Interviewer: How does an antibody grip a mostly beta-strand surface where charged side chains lie among hydrophobic ones? That is the problem posed by this DUF6916 domain-containing protein from Pseudomonadota.

The target sequence: MYLMKPEDFEPWVGRSVRIATVPEPVEITLVRLQRKPVFIGAEREPFSLFFESPEDVYLLDAAYEFDCGRGGPYTILISQLQPKNGRRRYQAVFN

The starting antibody Fv, numbered sequentially along each chain: VH: EVQLAESGGGLVQPGGSLRLSCAASGFTLSDYFMHWVRQVTGNGLEWVSTILKDGSTSYSDSVKGRFTVSRENAKNALFLQINGLRAGDTAVYYCARASSSDVDALDLWGRGTLVTVSS VL: DIQMTQSPSSLSASLGDRVTITCRASQTIDDFLNWYQQKPGKAPKLLIYGNNILAIGVPSRFSGSGSGTDFTLTISSLQPEDFATYYCQQDDSSFRLTFGQGTRLEIK

The predicted pose of the binder on its target:
């Protein structure tokens, strides 16, 4: 059982990642990784990932399979954020 | 120890050019997003340019077409070629490293290098 | 681009005072707002990232808060080393950075 860590995603910040969707996979951009202070009892450094897509790529509040090249694929739960500057945005939180 | 050191500033006539350098020590520069930020006399900070880990670049509108950011990994150094200089480009130029905690936060800055464009 | 406006432009305060500096965005932004401290002749130093997360080594008397367009840096009990100019900064997710014009904090 592998615990996802910020180091697994850091090389991909600013780059496209591939998501296994039907009928075709889609690509969205990993635009930000935010690390948070470690609290007592934490099993990993907490962090959040933030993604953007064009308006014509629409993802739900759901878990998807992410392909970041190496170490994956990862199953990641994302949540929609309010669109900004004509782009859709998503967040994944890891506690 | 971890630090950034800028050089290459100086006095230049309008229309002239300079090449600014930023030497990184204590870390591998290509593992981070790197930025140039300038400070005009009177305390204003202004973002100038960014180079991403994959070498992609972005520029503020005020310098686009005149400035070019680049990186030489073998030298662990960042460069800014500044052409077509104007009075408004007079500033202290800093190189800055994006934090590993948040890529839009700048957690390491050099001491800056002064560019003065004579009138 | 998004304009960031700080207020006040300067203020004087006494040791031990609670100090509040505000930063207003020209449009709604995310909580990706950073604060920097700059002393004369020195480069800026990161204080707070992500609106309210203290950078390593920053004393707990500093705090950040706010959302939307209005953000606040608070120093709960002013110390001698806190006299400096403070800048807010945000990134609009296009890897373009925008800074506030600065707030100078002086000793009364």
């Amino acid at each position: 059982m592998y615990l996802m860590k910020p180091e697994d995603f850091e090389p991909w910040v600013g780059r496209s990642v591939r998501i296994a969707t039907v009928p075709e996979p889609v690509e969205i951009t990993l635009v930000r990784l935010q690390r948070k202070p470690v609290f007592i009892g934490a099993e990993r450094e907490p962090f959040s990932l933030f993604f953007e897509s064009p308006e014509d790529v629409y993802l739900l509040d759901a878990a998807y399979e992410f392909d970041c090249g190496r170490g994956g694929p990862y199953t990641i739960l994302i949540s929609q954020l309010q669109p900004k500057n004509g782009r859709r945005r998503y967040q994944a939180v890891f506690n | 120890e971890v630090q950034l050191a800028e050089s290459g500033g100086g006095l230049v006539q309008p229309g002239g050019s300079l090449r600014l350098s930023c030497a990184a020590s204590g870390f591998t520069l290509s593992d981070y997003f790197m930025h140039w930020v300038r400070q005009v006399t009177g305390n204003g900070l202004e973002w100038v340019s960014t180079i991403l880990k994959d070498g992609s670049t972005s520029y503020s509108d005020s310098v686009k077409g005149r400035f070019t950011v680049s990186r030489e990994n073998a030298k662990n150094a960042l460069f800014l070629q500044i052409n077509g200089l104007r009075a408004g480009d007079t500033a202290v130029y800093y190189c800055a490293r994006a934090s590993s905690s948040d890529v839009d936060a700048l957690d390491l800055w050099g001491r800056g290098t002064l560019v003065t464009v004579s009138s | 681009d998004i304009q960031m406006t700080q207020s006040p432009s300067s203020l004087s305060a006494s040791l031990g005072d609670r100090v509040t500096i505000t930063c207003r965005a020209s449009q709604t932004i995310d909580d990706f707002l950073n604060w920097y401290q700059q002393k004369p002749g020195k480069a800026p130093k990161l204080l707070i990232y992500g609106n309210n997360i203290l950078a390593i080594g920053v004393p707990s008397r500093f705090s950040g808060s706010g959302s939307g367009t209005d953000f606040t840096l608070t120093i709960s009990s002013l110390q001698p080393e806190d006299f400096a100019t403070y800048y807010c900064q945000q990134d609009d997710s296009s890897f373009r950075l925008t800074f506030g014009q600065g707030t100078r904090l002086e000793i009364k």

Designer: It has to suit both kinds of chemistry. Every structure and binding verdict here comes from computation, not measurement.

Interviewer: One candidate changes heavy-chain serine 100 to glutamate, light-chain tyrosine 49 to tryptophan and light-chain glycine 50 to alanine. The serine and tyrosine hydrogen-bond with target Arg35, and the glycine grazes target Gln34. Beneficial, detrimental or neutral?

Designer: Strongly detrimental, by prediction. No reliable pose emerges. Larger side chains may crowd this edge, but none can be singled out.

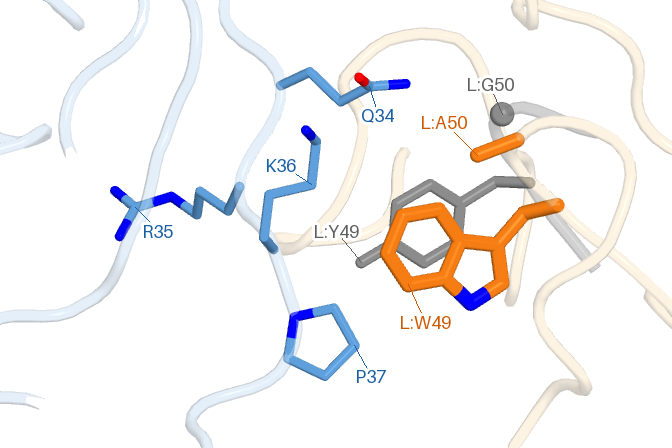
Light-chain tyrosine 49 to tryptophan and glycine 50 to alanine near target Gln34 and Arg35, with old side chains gray, new ones orange and the target blue. Only one of the repeated predictions is pictured each time, with dashes for its possible hydrogen bonds; a bond that most other predictions lack is treated as absent in the text.

Interviewer: Next come heavy-chain phenylalanine 33, light-chain phenylalanine 32 and light-chain serine 93, each to arginine. They respectively touch target Val13, Arg32 with Phe50, and Glu52. Is the binder less sticky?

Designer: Yes, far less in the prediction, and its placement is uncertain. Added positive charge plausibly clashes with an arginine-rich site.

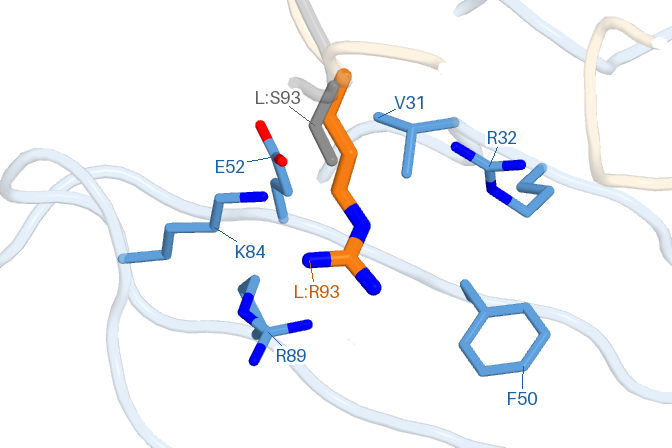
Light-chain serine 93 to arginine, overlaid on the parent pose near target Arg32, Glu52 and Arg89.

Interviewer: What happens with heavy-chain phenylalanine 33 to isoleucine, heavy-chain serine 100 to arginine and light-chain serine 93 to glycine? The originals contact target Val13, Arg35 and Glu52.

Designer: Predicted binding deteriorates sharply. Without a trustworthy pose, the cause stays open.

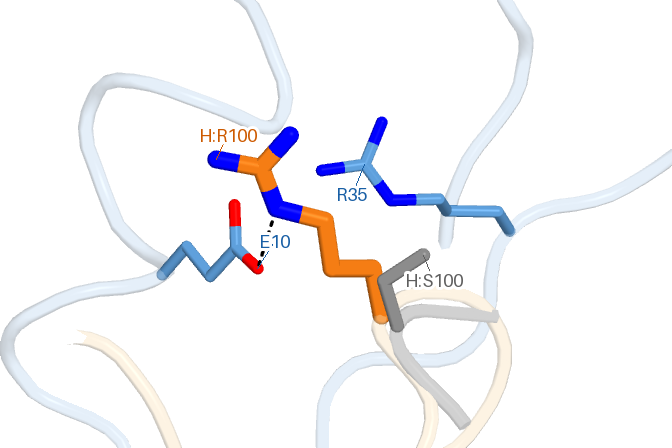
Heavy-chain serine 100 to arginine near target Glu10 and Arg35.

Interviewer: How would you label light-chain aspartate 91 to glutamate? This CDR-L3 residue forms a salt bridge with target Arg32.

Designer: Detrimental in the model, with no dependable pose. The charge is unchanged, so side-chain length probably matters.

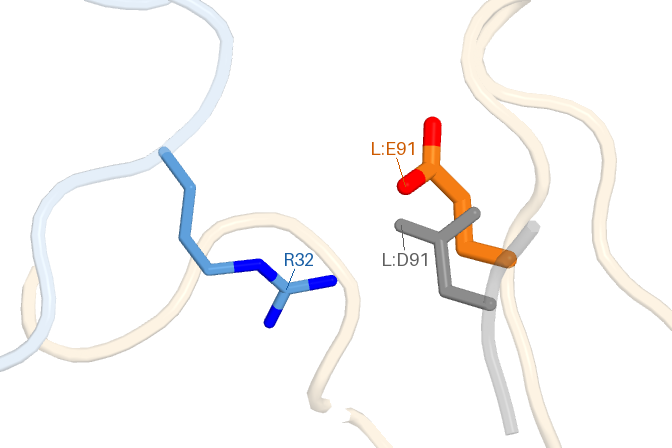
Light-chain aspartate 91 to glutamate beside target Arg32.

Interviewer: Take heavy-chain leucine 52 to lysine, heavy-chain aspartate 104 to tyrosine and light-chain serine 94 to asparagine. The leucine brushes target Gly14, the aspartate pairs with target Arg32, and the serine has no stable partner. Less sticky?

Designer: No, it is predicted to be stickier and becomes the parent. Heavy-chain Tyr104 and Asp102 both rest against target Arg32. Light-chain Asn94 skims target Asn85, while heavy-chain Lys52 makes no lasting contact. A ring against arginine may repay the lost salt bridge, though the credit cannot be divided.

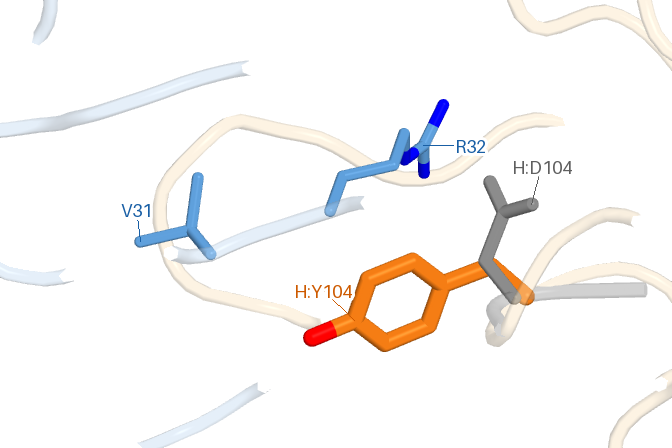
Heavy-chain aspartate 104 to tyrosine beside target Val31 and Arg32.

Interviewer: What follows from heavy-chain serine 56 to threonine and serine 101 to leucine? Only the latter holds the target, lying against Arg35 with a backbone-to-backbone hydrogen bond.

Designer: Binding probably deteriorates. The modelled contacts are unchanged, so they don't explain it.

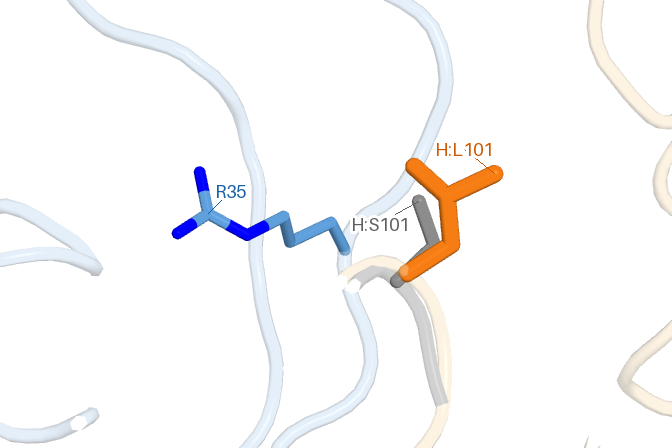
Heavy-chain serine 101 to leucine beside target Arg35.

Interviewer: Your label for light-chain aspartate 91 to glutamine, at the salt bridge to target Arg32?

Designer: Predicted to be severely detrimental, with no credible pose. Glutamine is both longer and uncharged, which suggests that a short acid fits best.

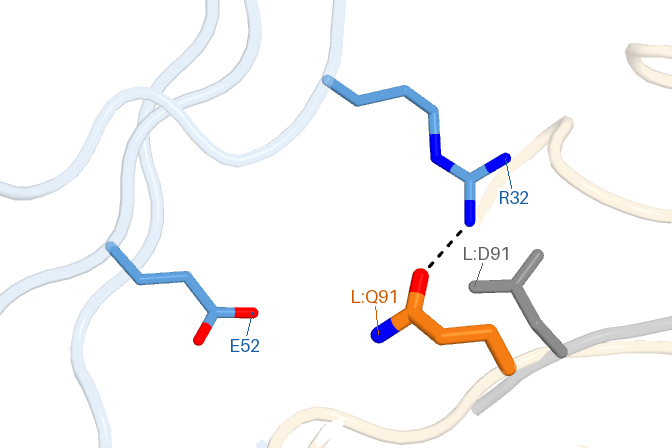
Light-chain aspartate 91 to glutamine near target Arg32 and Glu52.

Interviewer: In CDR-H2, heavy-chain lysine 53 hydrogen-bonds to the backbone of target Glu10. Is the binder less sticky with lysine 53 to phenylalanine?

Designer: No, stickier by computation, and the mutation is kept. The ring lies against target Gly14 and Arg15, and the pose moves. CDR-H3 gives up its backbone bonds to target Arg35, while heavy-chain Ser101 and Val103 pair with the backbones of target Leu33 and Val31. Glycine likely leaves room for a flat ring.

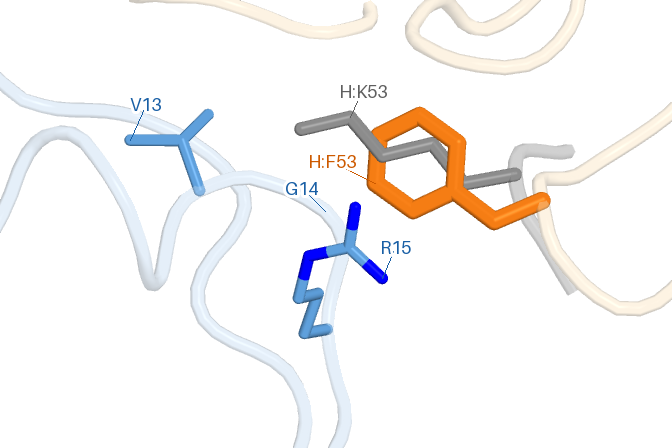
Heavy-chain lysine 53 to phenylalanine near target Gly14 and Arg15, with the parent overlaid on the candidate's pose.

Interviewer: Heavy-chain Phe33, in CDR-H1, now sits against target Gly14. What happens with phenylalanine 33 to isoleucine alone?

Designer: Expected binding falls steeply. Isoleucine finds no steady partner, heavy-chain Phe53 loses its patch, and CDR-H3 slips back to target Arg35. In this parent, the ring at 33 may help hold the shifted pose.

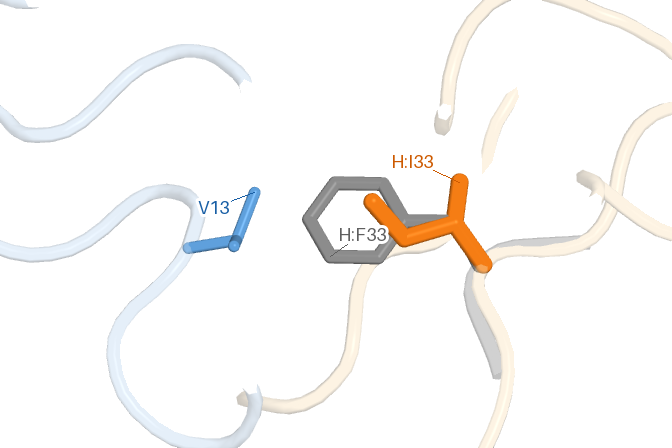
Heavy-chain phenylalanine 33 to isoleucine near target Val13, with the parent overlaid on the candidate's pose.

Interviewer: Label heavy-chain phenylalanine 53 to histidine with light-chain serine 93 to leucine. The ring covers target Gly14 and Arg15, while the serine nestles against target Lys84 and Arg87, bonding to the lysine's backbone.

Designer: Heavily detrimental, the model says. Histidine bonds to the backbone of target Val13, leucine makes only glancing contacts, and CDR-H3 again returns to target Arg35. Either mutation could unsettle the pose.

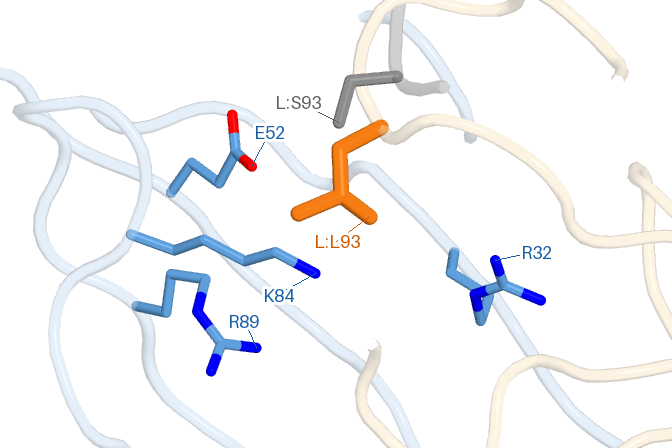
Light-chain serine 93 to leucine near target Glu52 and Lys84, with the parent overlaid on the candidate's pose.

Interviewer: Consider light-chain aspartate 30 to asparagine and aspartate 91 to alanine. The first pairs with target Arg89, the second with target Arg32 and Lys84, close to target Glu52. Less sticky?

Designer: Yes, much less as predicted, with no settled placement. Removing both acids probably leaves those basic residues uncompensated.

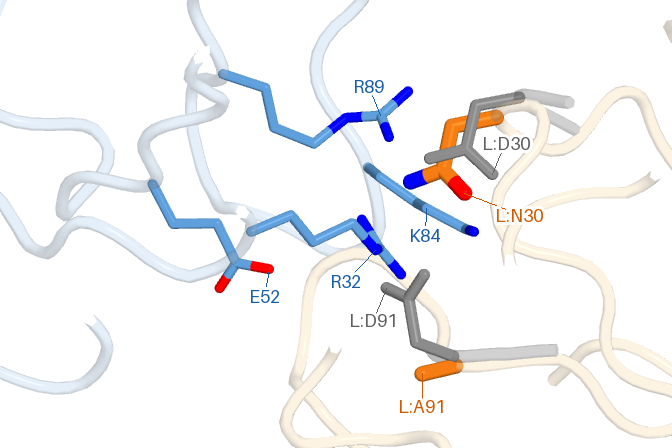
Light-chain aspartate 30 to asparagine and aspartate 91 to alanine, overlaid on the parent pose near target Arg32, Lys84 and Arg89.

Interviewer: What about combining heavy-chain phenylalanine 53 to histidine, at target Gly14 and Arg15, with light-chain aspartate 91 to glutamate, at target Arg32 and Lys84?

Designer: Modelled binding deteriorates greatly. Histidine keeps the ring's contacts. Glutamate holds target Lys84 but loses Arg32, and light-chain residues 92 to 94 shed hydrogen bonds. The longer acid may distort CDR-L3, although histidine could contribute.

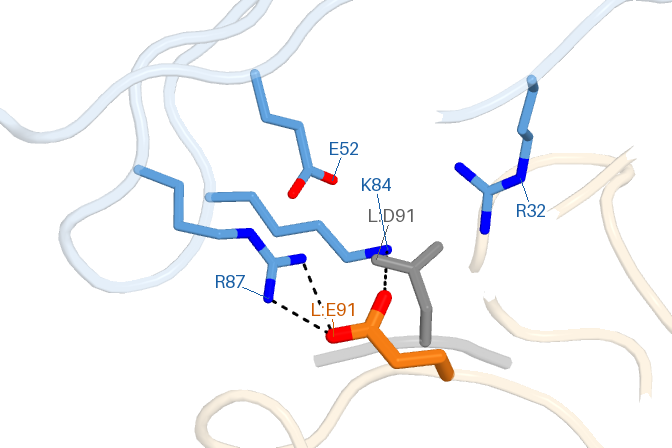
Light-chain aspartate 91 to glutamate among target Arg32, Glu52, Lys84 and Arg87.

Interviewer: Which label fits heavy-chain aspartate 102 to serine with light-chain aspartate 92 to serine? The former salt-bridges target Arg32, and the latter's backbone bonds to target Asn85.

Designer: Very detrimental, by prediction, and the docking is unresolved. Losing negative charge at this basic site is a plausible cause.

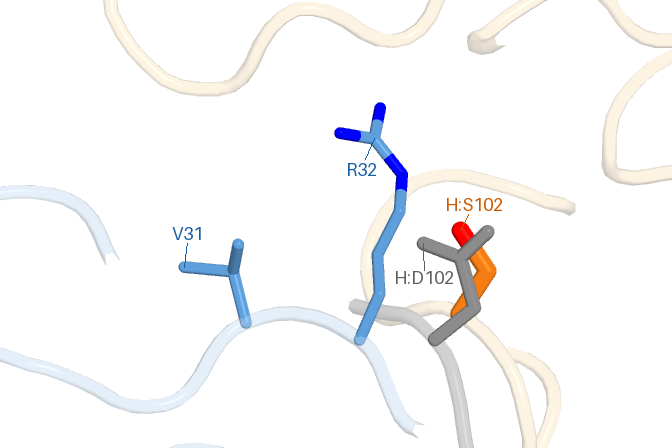
Heavy-chain aspartate 102 to serine, overlaid on the parent pose near target Val31 and Arg32.

Interviewer: Heavy-chain Ser100 now only brushes target Glu10 and Val13. Does serine 100 to tyrosine make the binder less sticky?

Designer: Yes, far less in the computation. No convincing pose forms. Tyrosine may fit poorly in this parent, but no contacts show why.

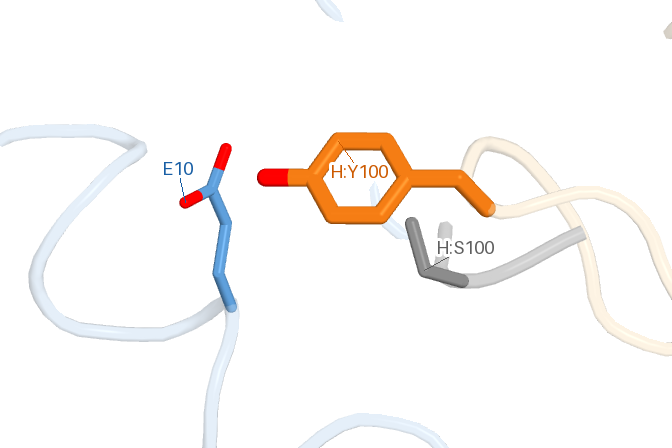
Heavy-chain serine 100 to tyrosine, overlaid on the parent pose near target Glu10.

Interviewer: What happens with heavy-chain tyrosine 104 to histidine? The tyrosine leans on target Val31, Arg32 and Glu52, hydrogen-bonding to the glutamate.

Designer: Binding probably drops a long way, and the pose becomes uncertain. Histidine may be too short to provide both the packing and that bond.

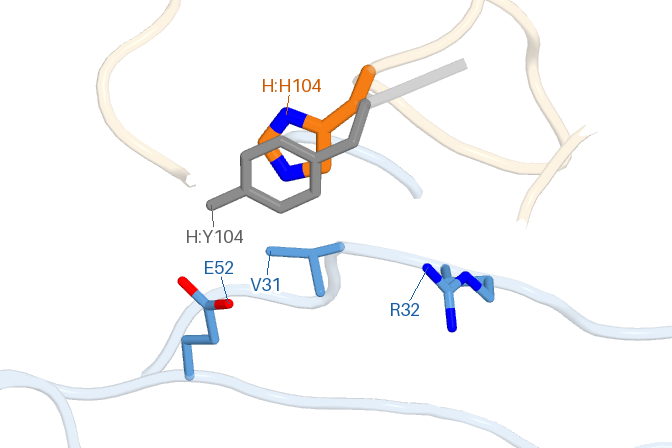
Heavy-chain tyrosine 104 to histidine near target Val31, Arg32 and Glu52.

Interviewer: Your label for heavy-chain alanine 105 to valine with light-chain alanine 55 to aspartate? Neither alanine has a steady target contact.

Designer: Beneficial by prediction, so both enter the parent. Neither new residue engages the target, and light-chain Ser93 loses its bond to target Lys84. The contacts don't explain the gain, which may be indirect.

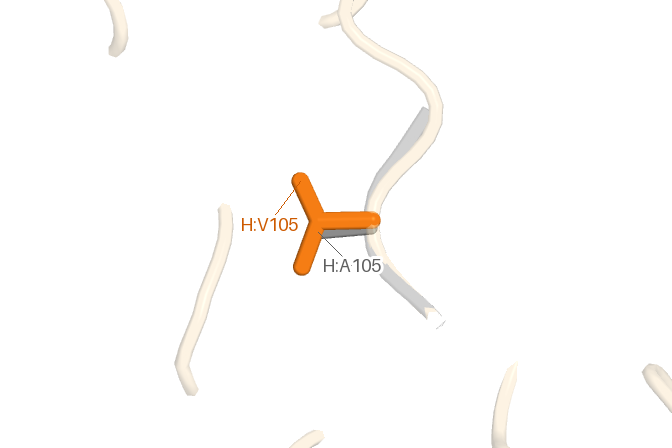
Heavy-chain alanine 105 to valine, with no target residue close enough to draw.

Interviewer: In this parent, does heavy-chain phenylalanine 33 to isoleucine, against target Gly14, make the binder less sticky?

Designer: No, it is predicted to be stickier and is carried forward. Isoleucine keeps the contact, and light-chain Phe95 joins it there. Heavy-chain Ser100 bonds to target Glu10, and light-chain Ser93 regains its bond to target Lys84. The same mutation hurt earlier, so heavy-chain Val105, light-chain Asp55 or both apparently change what fits here.

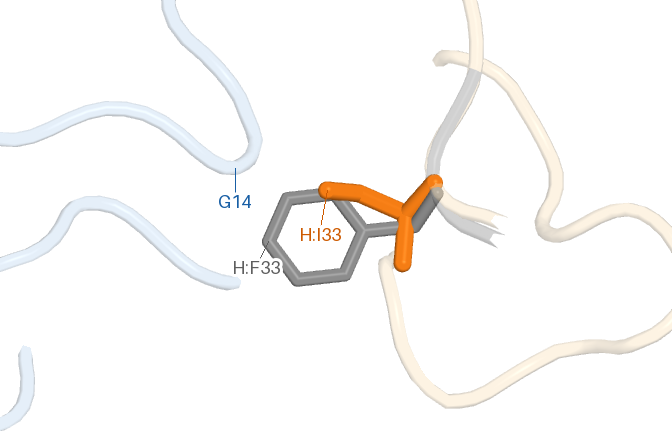
Heavy-chain phenylalanine 33 to isoleucine beside target Gly14.

Interviewer: What does heavy-chain serine 100 to phenylalanine do, given that hydrogen bond to target Glu10?

Designer: Predicted binding stays about level, and the parent remains. The ring rests against the glutamate, perhaps offsetting the lost bond. Bulk alone therefore seems not to explain tyrosine's result, though the parents differ.

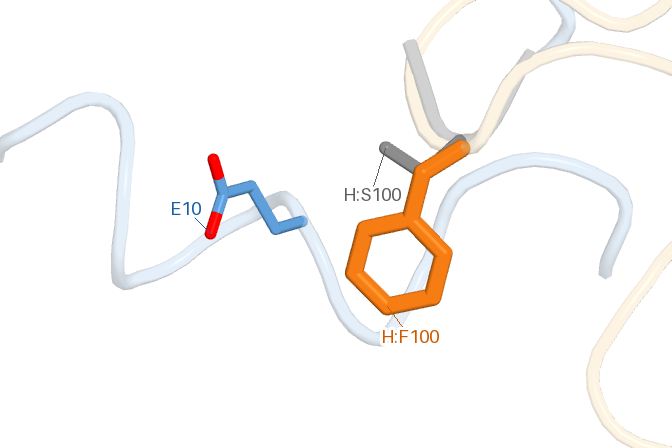
Heavy-chain serine 100 to phenylalanine beside target Glu10.

Interviewer: Which design comes out best?

Designer: The one with heavy-chain Ile33, Lys52, Phe53, Tyr104 and Val105, plus light-chain Asp55 and Asn94. It is predicted to bind far better than the start, with a confidently modelled interface.

Its sequences: VH: EVQLAESGGGLVQPGGSLRLSCAASGFTLSDYIMHWVRQVTGNGLEWVSTIKFDGSTSYSDSVKGRFTVSRENAKNALFLQINGLRAGDTAVYYCARASSSDVYVLDLWGRGTLVTVSS VL: DIQMTQSPSSLSASLGDRVTITCRASQTIDDFLNWYQQKPGKAPKLLIYGNNILDIGVPSRFSGSGSGTDFTLTISSLQPEDFATYYCQQDDSNFRLTFGQGTRLEIK

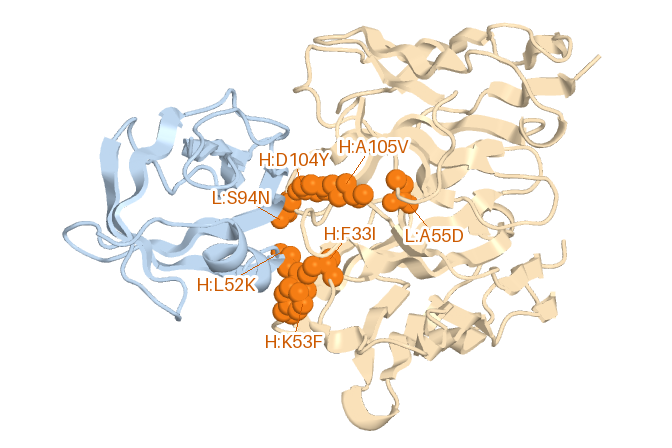
The final complex, with the target pale blue, the binder pale orange and mutated side chains as orange spheres.

Interviewer: What does this target want from a binder?

Designer: The predictions favor acids facing its basic residues: light-chain Asp91 at target Arg32 and Lys84, heavy-chain Asp102 at target Arg32, and light-chain Asp30 at target Arg89. The case for aspartate is clearest at 91.

They also favor aromatic packing, with heavy-chain Phe53 over target Gly14 and Arg15, heavy-chain Tyr104 at target Val31 and Glu52, and light-chain Phe32 at target Arg32 and Phe50. CDR-H3 pairs with the backbone of target Val31 and Leu33, while small, polar light-chain Ser93 fits against target Lys84.

They disfavor lengthening light-chain Asp91, stripping away those acids, adding several arginines at once, and putting histidine or tyrosine at heavy-chain positions 104 and 100, respectively. Isoleucine at heavy-chain 33 is favored only once heavy-chain Val105 and light-chain Asp55 are present.